# Round by Round: A Minibinder for Pseudouridine Synthase

The target is a pseudouridine synthase, shown here as a sequence that may be one domain of the protein.

Target sequence: MARSVTAFCRSTWTLPQAPLPQRTPWGGAEATTPRRTAPASGVRHTRAVSAPTATPILPPEVLFSAESYHVLNKPPLWLTHQVHARFEVPDALGWARATLGEPELAPAHRLDRETSGVLILTRSSSAARGFHRLFLDRRVEKTYLAIVHGQPAWEEVTLDAPLGFLGLSDTNSIRVRQGVVPDGKPAVTHFEVLGRRGAYALLRCSPRTGRMHQLRAHLAHLGHPMVGDKIYGPHPEAFVQFVQTGLTPALLRTLQLPRQALHAHEVAFPFGGTTVRHTAPFPADLQAFWDAAG

Starting binder: MFSEKFKRNYREFRNLLEALVYEDSDYDDELVDHLAKIIIKLRGMEDEKEKEIFKKMAKLLGEFLRENDKEAGEKFERIIEEEERR

Structure prediction before any mutation:
């Protein structure tokens, strides 16, 4: 397989009117810190907008180690895992295997590239089977923190709304986009407002199912998409633009964050006859955005 | 020369691949079925050169899926092979 979508397509052919973009921000950008934008020189960062300088993307942190598993704090913009080191992007599994000297580590689950927070790595095949059963039986409770556009009128809501692909219509330029559809798969998420500041709110999100993009699609359906979400945010062409141009200063101003404002804050599961909980602290970049939102 | 339909379908396939690579999503049965439906729809080309290109794209997507989830890749490939026998 080619090292990136661009390299993959270039090795196949070149289209006459739509050459593949030579892009580094997402294929190579996850291996590098996003470039500082051209100056909005005398313009001060607004108190209601993202932090003016992004917190550097640090490598994963080991939050906890047990005999059978590790818990990482996955940074945003790192993949959970790549099977081969074919892309010039960092991944948490590869980092952990090398740093901890444990080539047998395997992910118990995955987080989206732009999602930060708790990631469980198993240390043996028997641990992997055990965690697989826990996830399959829905015995792993997950809590996320999200910063969303707008302030919900509700304090909490449980959304029971099936999710599926939005179809193969000509108007859907992002074929993996999920939406609430009658024939979708069951999807249930509980949301609780933790705070409201300016044009934003901070939510606790508790998915009871694990559908693709579930939190992102459910929040968009409620009219409160995540800040920085390139696919489900208030700017529906943002992802296609991102693929074509990278994260330009103009696009970053539109998105307000270089990544979706979603953090896998806590997991809880039965282990050794009791309930074990692991928490990743709210990340500095989202904290800075939230502090500035007021 | 490629038709306008082919150029549009190629661009949509590229966007699909870039989203899959970028998002790093799980490759469950629903996604695999959806990807297969997309490829089958995009193969509706009349020109033999265009058809051959999309066959190569389907093969490469199957290889990509195998690298990320062996079972998902095998399922995708079986769906595409069954469709080609028709």

Both the structures and the outcomes below are computed, from a model that scores predicted interfaces; nothing here was measured.

## Round 1: Lys37Asn

The first substitution was Lys37Asn, on the binder's helix 2. Predicted binding was unchanged, and the starting design remained the running best. Lys37 had made no steady contact with the target, and Asn37 only came near the target's Leu168. With so little at stake on either side of the swap, a flat result is unsurprising. Small changes elsewhere, including a lost backbone hydrogen bond between the binder's Glu23 and the target's Arg113, did not shift the prediction.

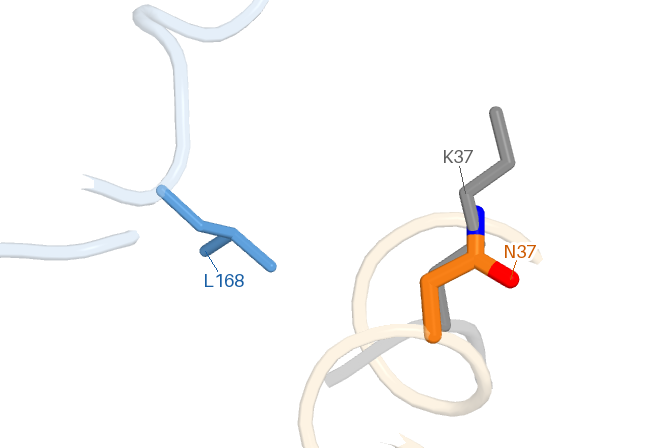
Close-up of Lys37Asn, with the old side chain in gray, the new one in orange and the target's Leu168 in blue. Throughout, dashed lines are the polar contacts of just the one model drawn; some don't hold up in repeat predictions, and the text doesn't count them.

## Round 2: Val21Gln/Tyr22Asp/Glu67Asn

This round combined Val21Gln and Tyr22Asp on helix 1 with Glu67Asn on helix 3. The variant was predicted to bind far more weakly, so the starting design stayed in place. Before the change, Val21 packed against the target's Val5 and Phe87. Tyr22 lay against Trp26, Arg113, Phe239 and Phe242 and hydrogen-bonded to Glu114, while Glu67 formed a salt bridge with Arg86. The model gave no reliable interface for the variant, so its new contacts cannot be read. One plausible reason is that polar Gln and charged Asp suit a greasy, aromatic surface poorly, but the three effects cannot be separated.

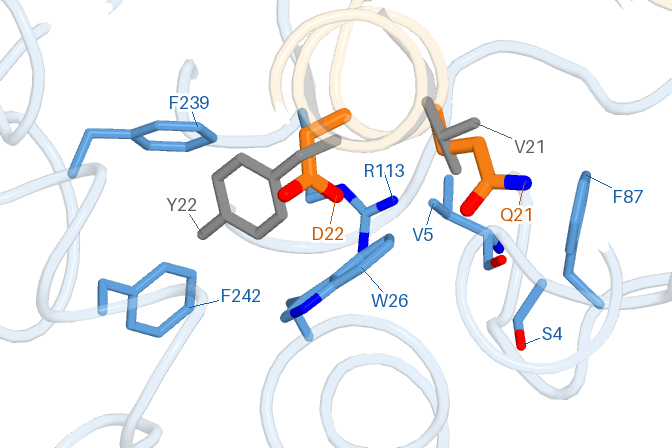
Close-up of Tyr22Asp and Val21Gln laid onto the earlier design's pose, with the target's Val5, Trp26, Phe87, Arg113, Phe239 and Phe242.

## Round 3: Glu18Lys/Glu23Lys/Asn68Gly

Next came Glu18Lys on helix 1, Glu23Lys in the loop after it, and Asn68Gly on helix 3. Computed binding went down sharply, and the starting design was kept. Glu18 had packed on the target's Val243, and Asn68 had sat loosely near His81, Val83 and Arg110. Glu23 had the larger role: a salt bridge with the target's Arg216 and packing on Ile231, despite the nearby like charge of Asp112. Again the variant had no trustworthy pose. Lys23 would place positive charge near Arg216, which may have hurt, though the round does not isolate it.

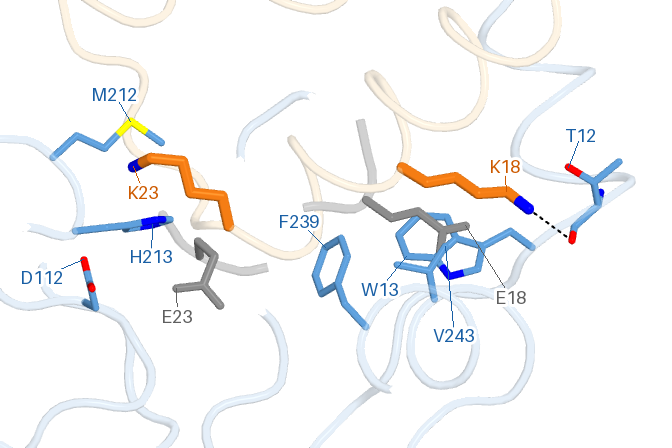
Close-up of Glu18Lys and Glu23Lys, with the target's Asp112, Met212, His213 and Val243 among the residues drawn.

## Round 4: Glu12Asp/Glu18Ser/Leu60Val

Still working from the starting design, this round made Glu12Asp and Glu18Ser on helix 1 and Leu60Val on helix 3. The modelled interface improved, and the triple variant became the running best. Asp12 kept the salt bridge with the target's Arg175, and Ser18 still packed on Val243. Val60 left Phe8 for Pro19 and Leu20. Two backbone hydrogen bonds to Arg113, from the binder's Tyr22 and Glu23, disappeared. These contacts do not clearly explain the gain, and the credit belongs to the set as a whole.

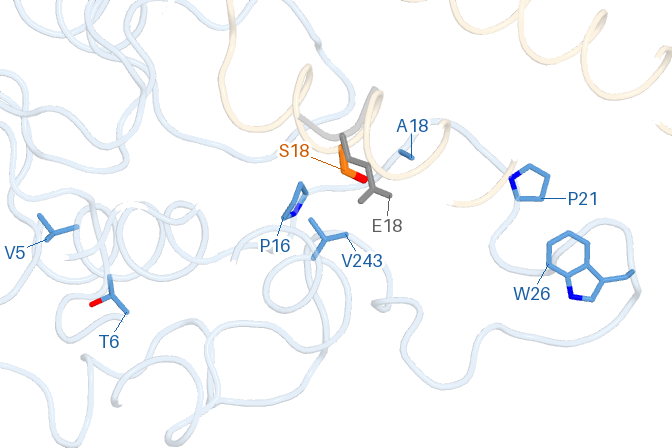
Close-up of Glu18Ser, with the target's Val243, Pro16 and Trp26 among the residues drawn.

## Round 5: Tyr22Glu/His34Tyr/Ile53Leu

Onto the new running best went Tyr22Glu on helix 1, His34Tyr on helix 2 and Ile53Leu on helix 3. The combination was predicted to bind more weakly and was not carried forward. Glu22 gained a salt bridge with the target's Arg113 and still touched Phe239 and Phe242, but it lost Pro16 and the hydrogen bond to Glu114. Tyr34 kept Phe165 and added Leu168 and Arg175; Leu53 exchanged Pro25 for Trp13. The whole pose also shifted. Losing the aromatic ring at position 22 is a possible cause, not a proven one.

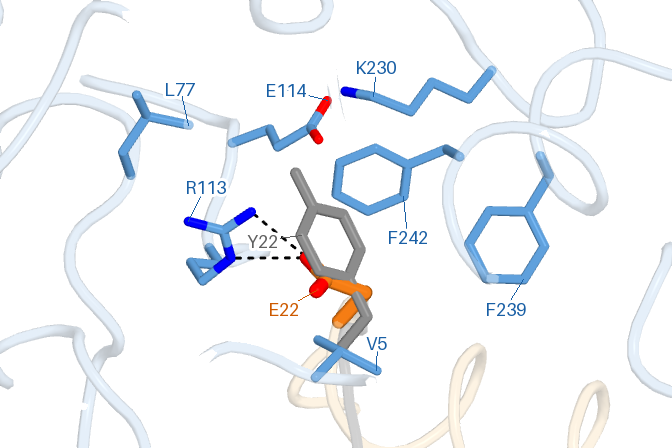
Close-up of Tyr22Glu, with the target's Arg113, Glu114, Phe239 and Phe242.

## Round 6: Arg11Phe/Asp12Tyr/Phe64Ile

Here the substitutions were Arg11Phe and Asp12Tyr on helix 1 and Phe64Ile on helix 3. Predicted binding was reduced, leaving the round 4 design as the running best. Arg11 had paired with the target's Glu30, and Asp12 with Arg175. Phe11 packed on Val240 instead, while Tyr12 rested on Asp170, Ser173 and Arg175 and hydrogen-bonded to the backbone of Asp170. Ile64 had only a faint hold near His84, where Phe64 had packed. The loss of two salt bridges may have outweighed the new contacts, although the pose moved as well.

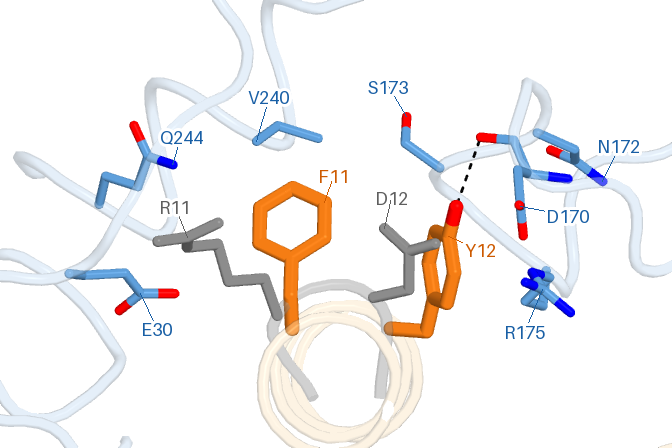
Close-up of Asp12Tyr and Arg11Phe, with the target's Glu30, Asp170, Ser173, Arg175 and Val240.

## Round 7: Tyr10Leu/Leu16Val/Glu23Lys

This set held Tyr10Leu and Leu16Val on helix 1 and Glu23Lys in the loop. Computed binding went down, and the running best did not change. Leu10 packed on the target's Phe8 rather than Pro25 and Trp26. Val16 was as loosely placed near Arg175 and Val176 as Leu16 had been. At position 23, the salt bridge with Arg216 and the packing on His213 and Ile231 gave way to packing on Met212. Losing that charge pairing is a reasonable suspect, but the pose shifted and three changes arrived together.

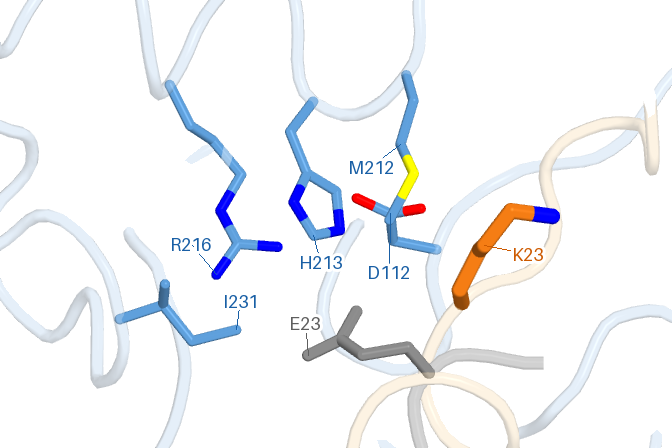
Close-up of Glu23Lys, with the target's Asp112, Met212, His213, Arg216 and Ile231.

## Round 8: Glu67Leu

A single substitution on helix 3, Glu67Leu, was tried next. Predicted binding was about the same, so Glu67 stayed. It had hydrogen-bonded to the target's His84 and formed a salt bridge with Arg86; Leu67 gave up both and packed on His84. Nonpolar packing may have made up for the lost polar contacts.

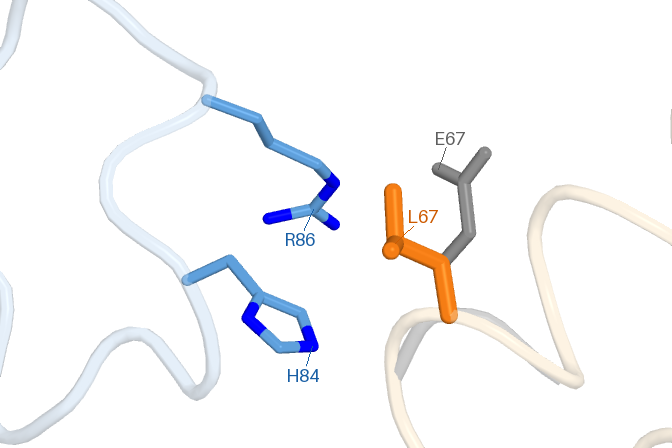
Close-up of Glu67Leu, with the target's His84 and Arg86.

## Round 9: Leu20Ala/Glu23Trp/Glu67Pro

Three positions changed: Leu20Ala on helix 1, Glu23Trp in the loop and Glu67Pro on helix 3. The modelled interface deteriorated badly, and the variant was dropped. Ala20 lost Leu20's packing on the target's Val176. Trp23 touched a broad patch, including Asp112, Arg216, Ile231 and Phe239, but had no salt bridge with Arg216. Pro67 packed on Val83 and lost the polar contacts with His84 and Arg86. Proline tends to disrupt helices, which may have contributed, yet no single change can be blamed.

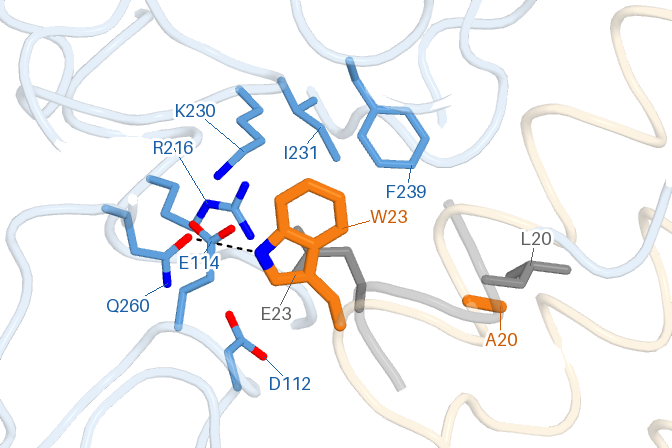
Close-up of Glu23Trp and Leu20Ala, with the target's Asp112, Glu114, Arg216, Ile231 and Phe239 among the residues drawn.

## Round 10: His34Tyr

His34Tyr, on helix 2, was now tested alone. It left predicted binding unchanged, and His34 was retained. Tyr34 kept the packing on the target's Phe165 and the hydrogen bond to the backbone of Arg175. It also reached Gly167 and Leu168. Both side chains are aromatic and can hydrogen-bond, which may be why they proved interchangeable here.

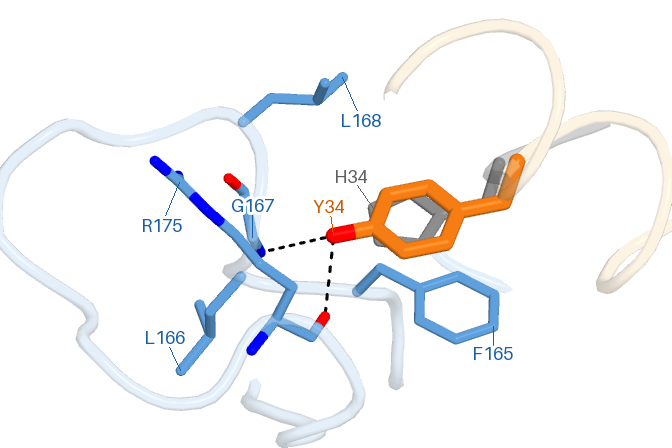
Close-up of His34Tyr, with the target's Phe165, Gly167, Leu168 and Arg175.

## Round 11: Tyr22Phe/Phe64Val/Asn68Val

This round paired Tyr22Phe on helix 1 with Phe64Val and Asn68Val on helix 3. It was predicted to bind far more weakly, and the round 4 design held its place. Phe22 retained only a backbone hydrogen bond to the target's Arg113; the packing on Phe239 and Phe242 and the bond to Glu114 were gone. Val64 and Val68 had weaker contacts than the residues they replaced. Phenylalanine lacks tyrosine's hydroxyl and cannot make that side-chain hydrogen bond, a possible factor within a shifted pose.

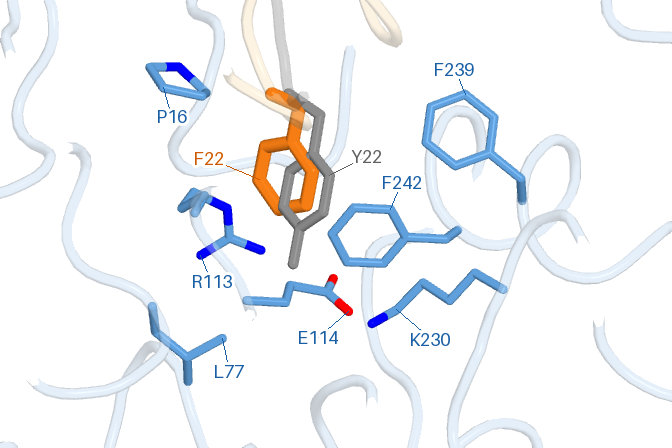
Close-up of Tyr22Phe, with the target's Pro16, Arg113, Glu114, Phe239 and Phe242 among the residues drawn.

## Round 12: Ser25Phe

Ser25Phe was a lone change in the loop between helices 1 and 2. Predicted binding was improved, and the variant became the running best. Ser25 had hovered near the target's Arg110, Met212 and His213 without settling on them. Phe25 packed on Val176, Met212 and His213, while the binder's Leu20 let go of Val176. The likely benefit is a large nonpolar side chain covering a surface that serine was too small to fill.

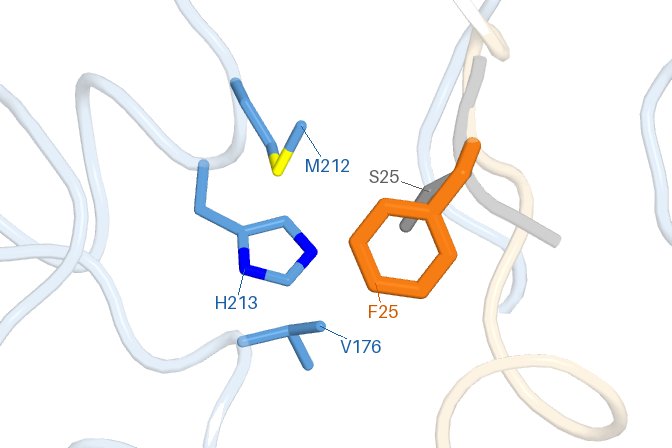
Close-up of Ser25Phe, with the target's Val176, Met212 and His213.

## Round 13: Glu67Leu

Glu67Leu returned, this time on the design carrying Phe25. Once more there was no real change in predicted binding, and Glu67 remained. Leu67 lost the contacts with the target's His84 and Arg86 and sat only loosely near Val5 and Val83. The polar contacts at this position therefore appear to add little to the prediction, even without good packing to replace them.

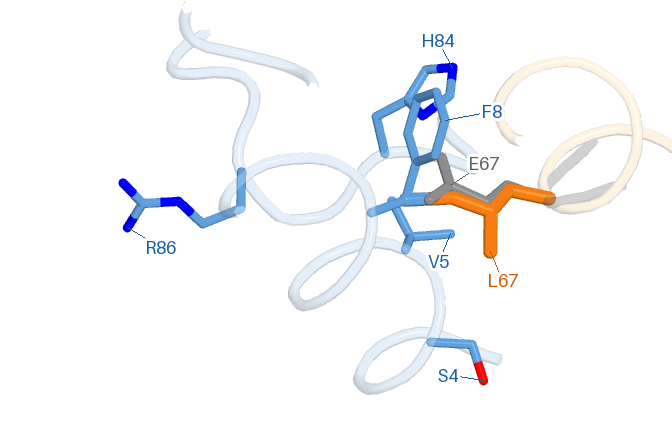
Close-up of Glu67Leu on the updated design, with the target's Val5, Phe8, His84 and Arg86 among the residues drawn.

## Round 14: Leu16Phe/Ser18Val/Asp24Leu

The substitutions were Leu16Phe and Ser18Val on helix 1 and Asp24Leu in the loop. Computed binding fell steeply, so the round 12 design was kept. Phe16 and Val18 actually touched more of the target, adding Arg175 and, for Val18, Pro16 and Phe239. Asp24, however, had formed a salt bridge with Arg110 and hydrogen bonds with Thr80, and Leu24 barely reached Met212. Leucine cannot replace those polar contacts, which is a likely but unisolated reason for the drop.

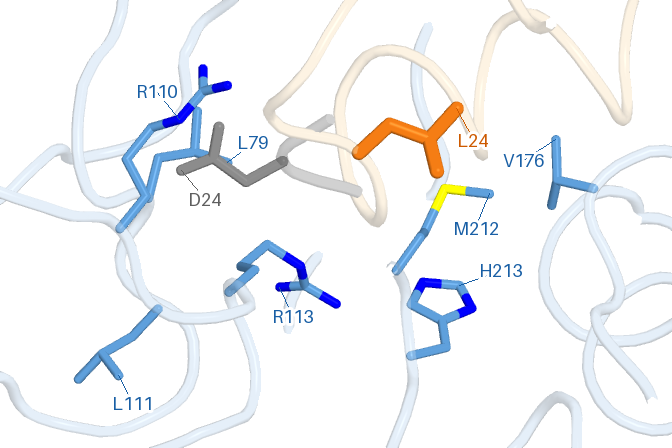
Close-up of Asp24Leu, with the target's Leu79, Arg110, Val176, Met212 and His213 among the residues drawn.

## Round 15: Arg14Gly

Arg14Gly removed a long side chain from helix 1. Predicted binding stayed about the same, and Arg14 was kept. Arg14 had packed on the target's Leu20 and hydrogen-bonded to the backbone of Pro21; Gly14 made no steady contact. Those interactions apparently contributed little to the prediction.

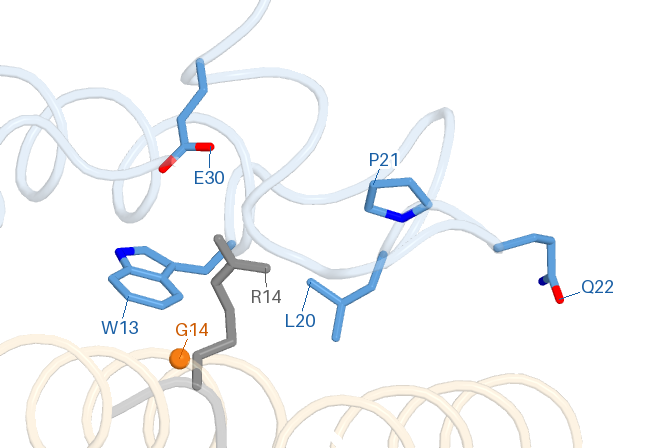
Close-up of Arg14Gly, with the target's Trp13, Leu20, Pro21 and Glu30 among the residues drawn.

## Round 16: Ala19Val

Ala19Val made a small side chain on helix 1 somewhat larger. The variant was predicted to bind more tightly and became the running best. Ala19 had packed on the target's Phe239; Val19 kept that contact and added Ile174 and Val176. The extra nonpolar bulk probably helped, even though the pose shifted and some contacts elsewhere were lost, including the binder Arg8 salt bridge with Asp170.

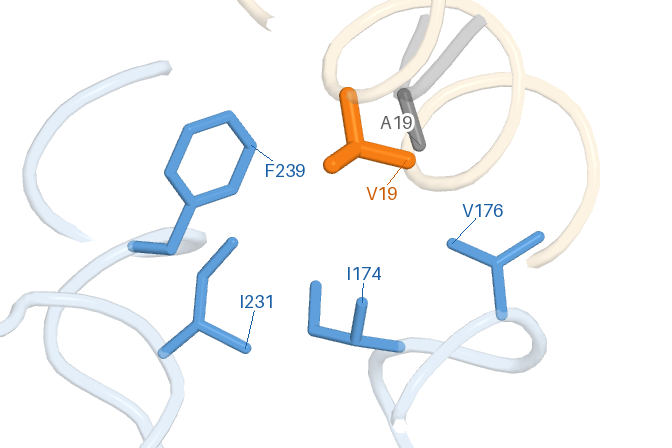
Close-up of Ala19Val, with the target's Ile174, Val176, Ile231 and Phe239.

## Round 17: Tyr10Trp

Tyr10Trp enlarged an aromatic residue on helix 1. Predicted binding was unchanged, so the round 16 design remained the running best. Tyr10 had only brushed the target's Pro19, whereas Trp10 packed on Trp13 and Leu20. The pose shifted too, and the contacts do not explain why this added packing brought no gain.

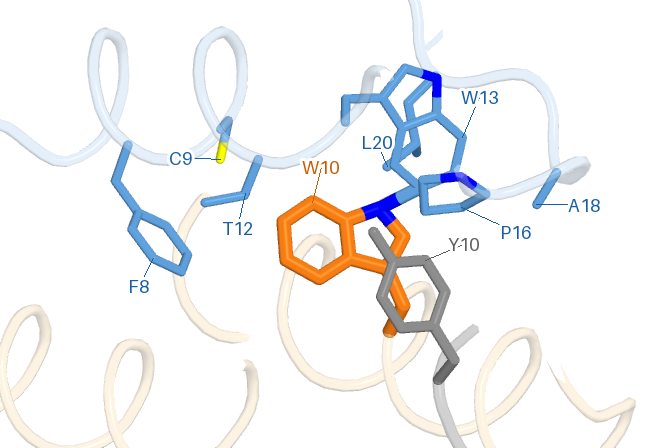
Close-up of Tyr10Trp, with the target's Phe8, Trp13, Pro16 and Leu20 among the residues drawn.

## The final design

The overall best was the round 16 design, predicted to bind far more tightly than the start. It carries Glu12Asp, Glu18Ser, Ala19Val, Ser25Phe and Leu60Val.

Final binder: MFSEKFKRNYRDFRNLLSVLVYEDFDYDDELVDHLAKIIIKLRGMEDEKEKEIFKKMAKVLGEFLRENDKEAGEKFERIIEEEERR

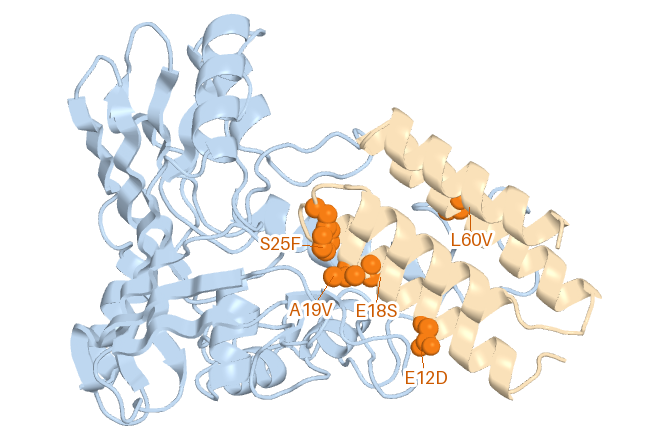
The whole final complex, with the target in pale blue, the binder in pale orange and the side chains that differ from the start as orange spheres.

## What this target wants from a binder

The predictions favor nonpolar side chains that fit the surface around the target's Val176. The clearest evidence comes from two single substitutions: Phe at 25, over Val176, Met212 and His213, and Val at 19, against Ile174, Val176 and Phe239.

Beside that patch, the predictions favor keeping Tyr22, which combines packing on Phe239 and Phe242 with a hydrogen bond to Glu114. Asp, Glu and Phe there all appeared in losing combinations. Acidic residues seem to suit the loop: Glu23 pairs with Arg216 and Asp24 with Arg110. Lys or Trp at 23 and Leu at 24 are best avoided, with the caution that none was tested alone. Asp12, which pairs with Arg175, also looks worth keeping; its replacement by Tyr was likewise part of a losing group.

Other positions look more forgiving. Asn at 37, Tyr at 34, Leu at 67, Gly at 14 and Trp at 10 each left predicted binding about the same when tested alone. That tolerance covers only the residues tried: Asn and Pro at 67 appeared in sharply worse combinations. More contact was not enough by itself, either, as Trp10 showed. The predictions favor filling the nonpolar patch while preserving the charged and hydrogen-bonding contacts around it.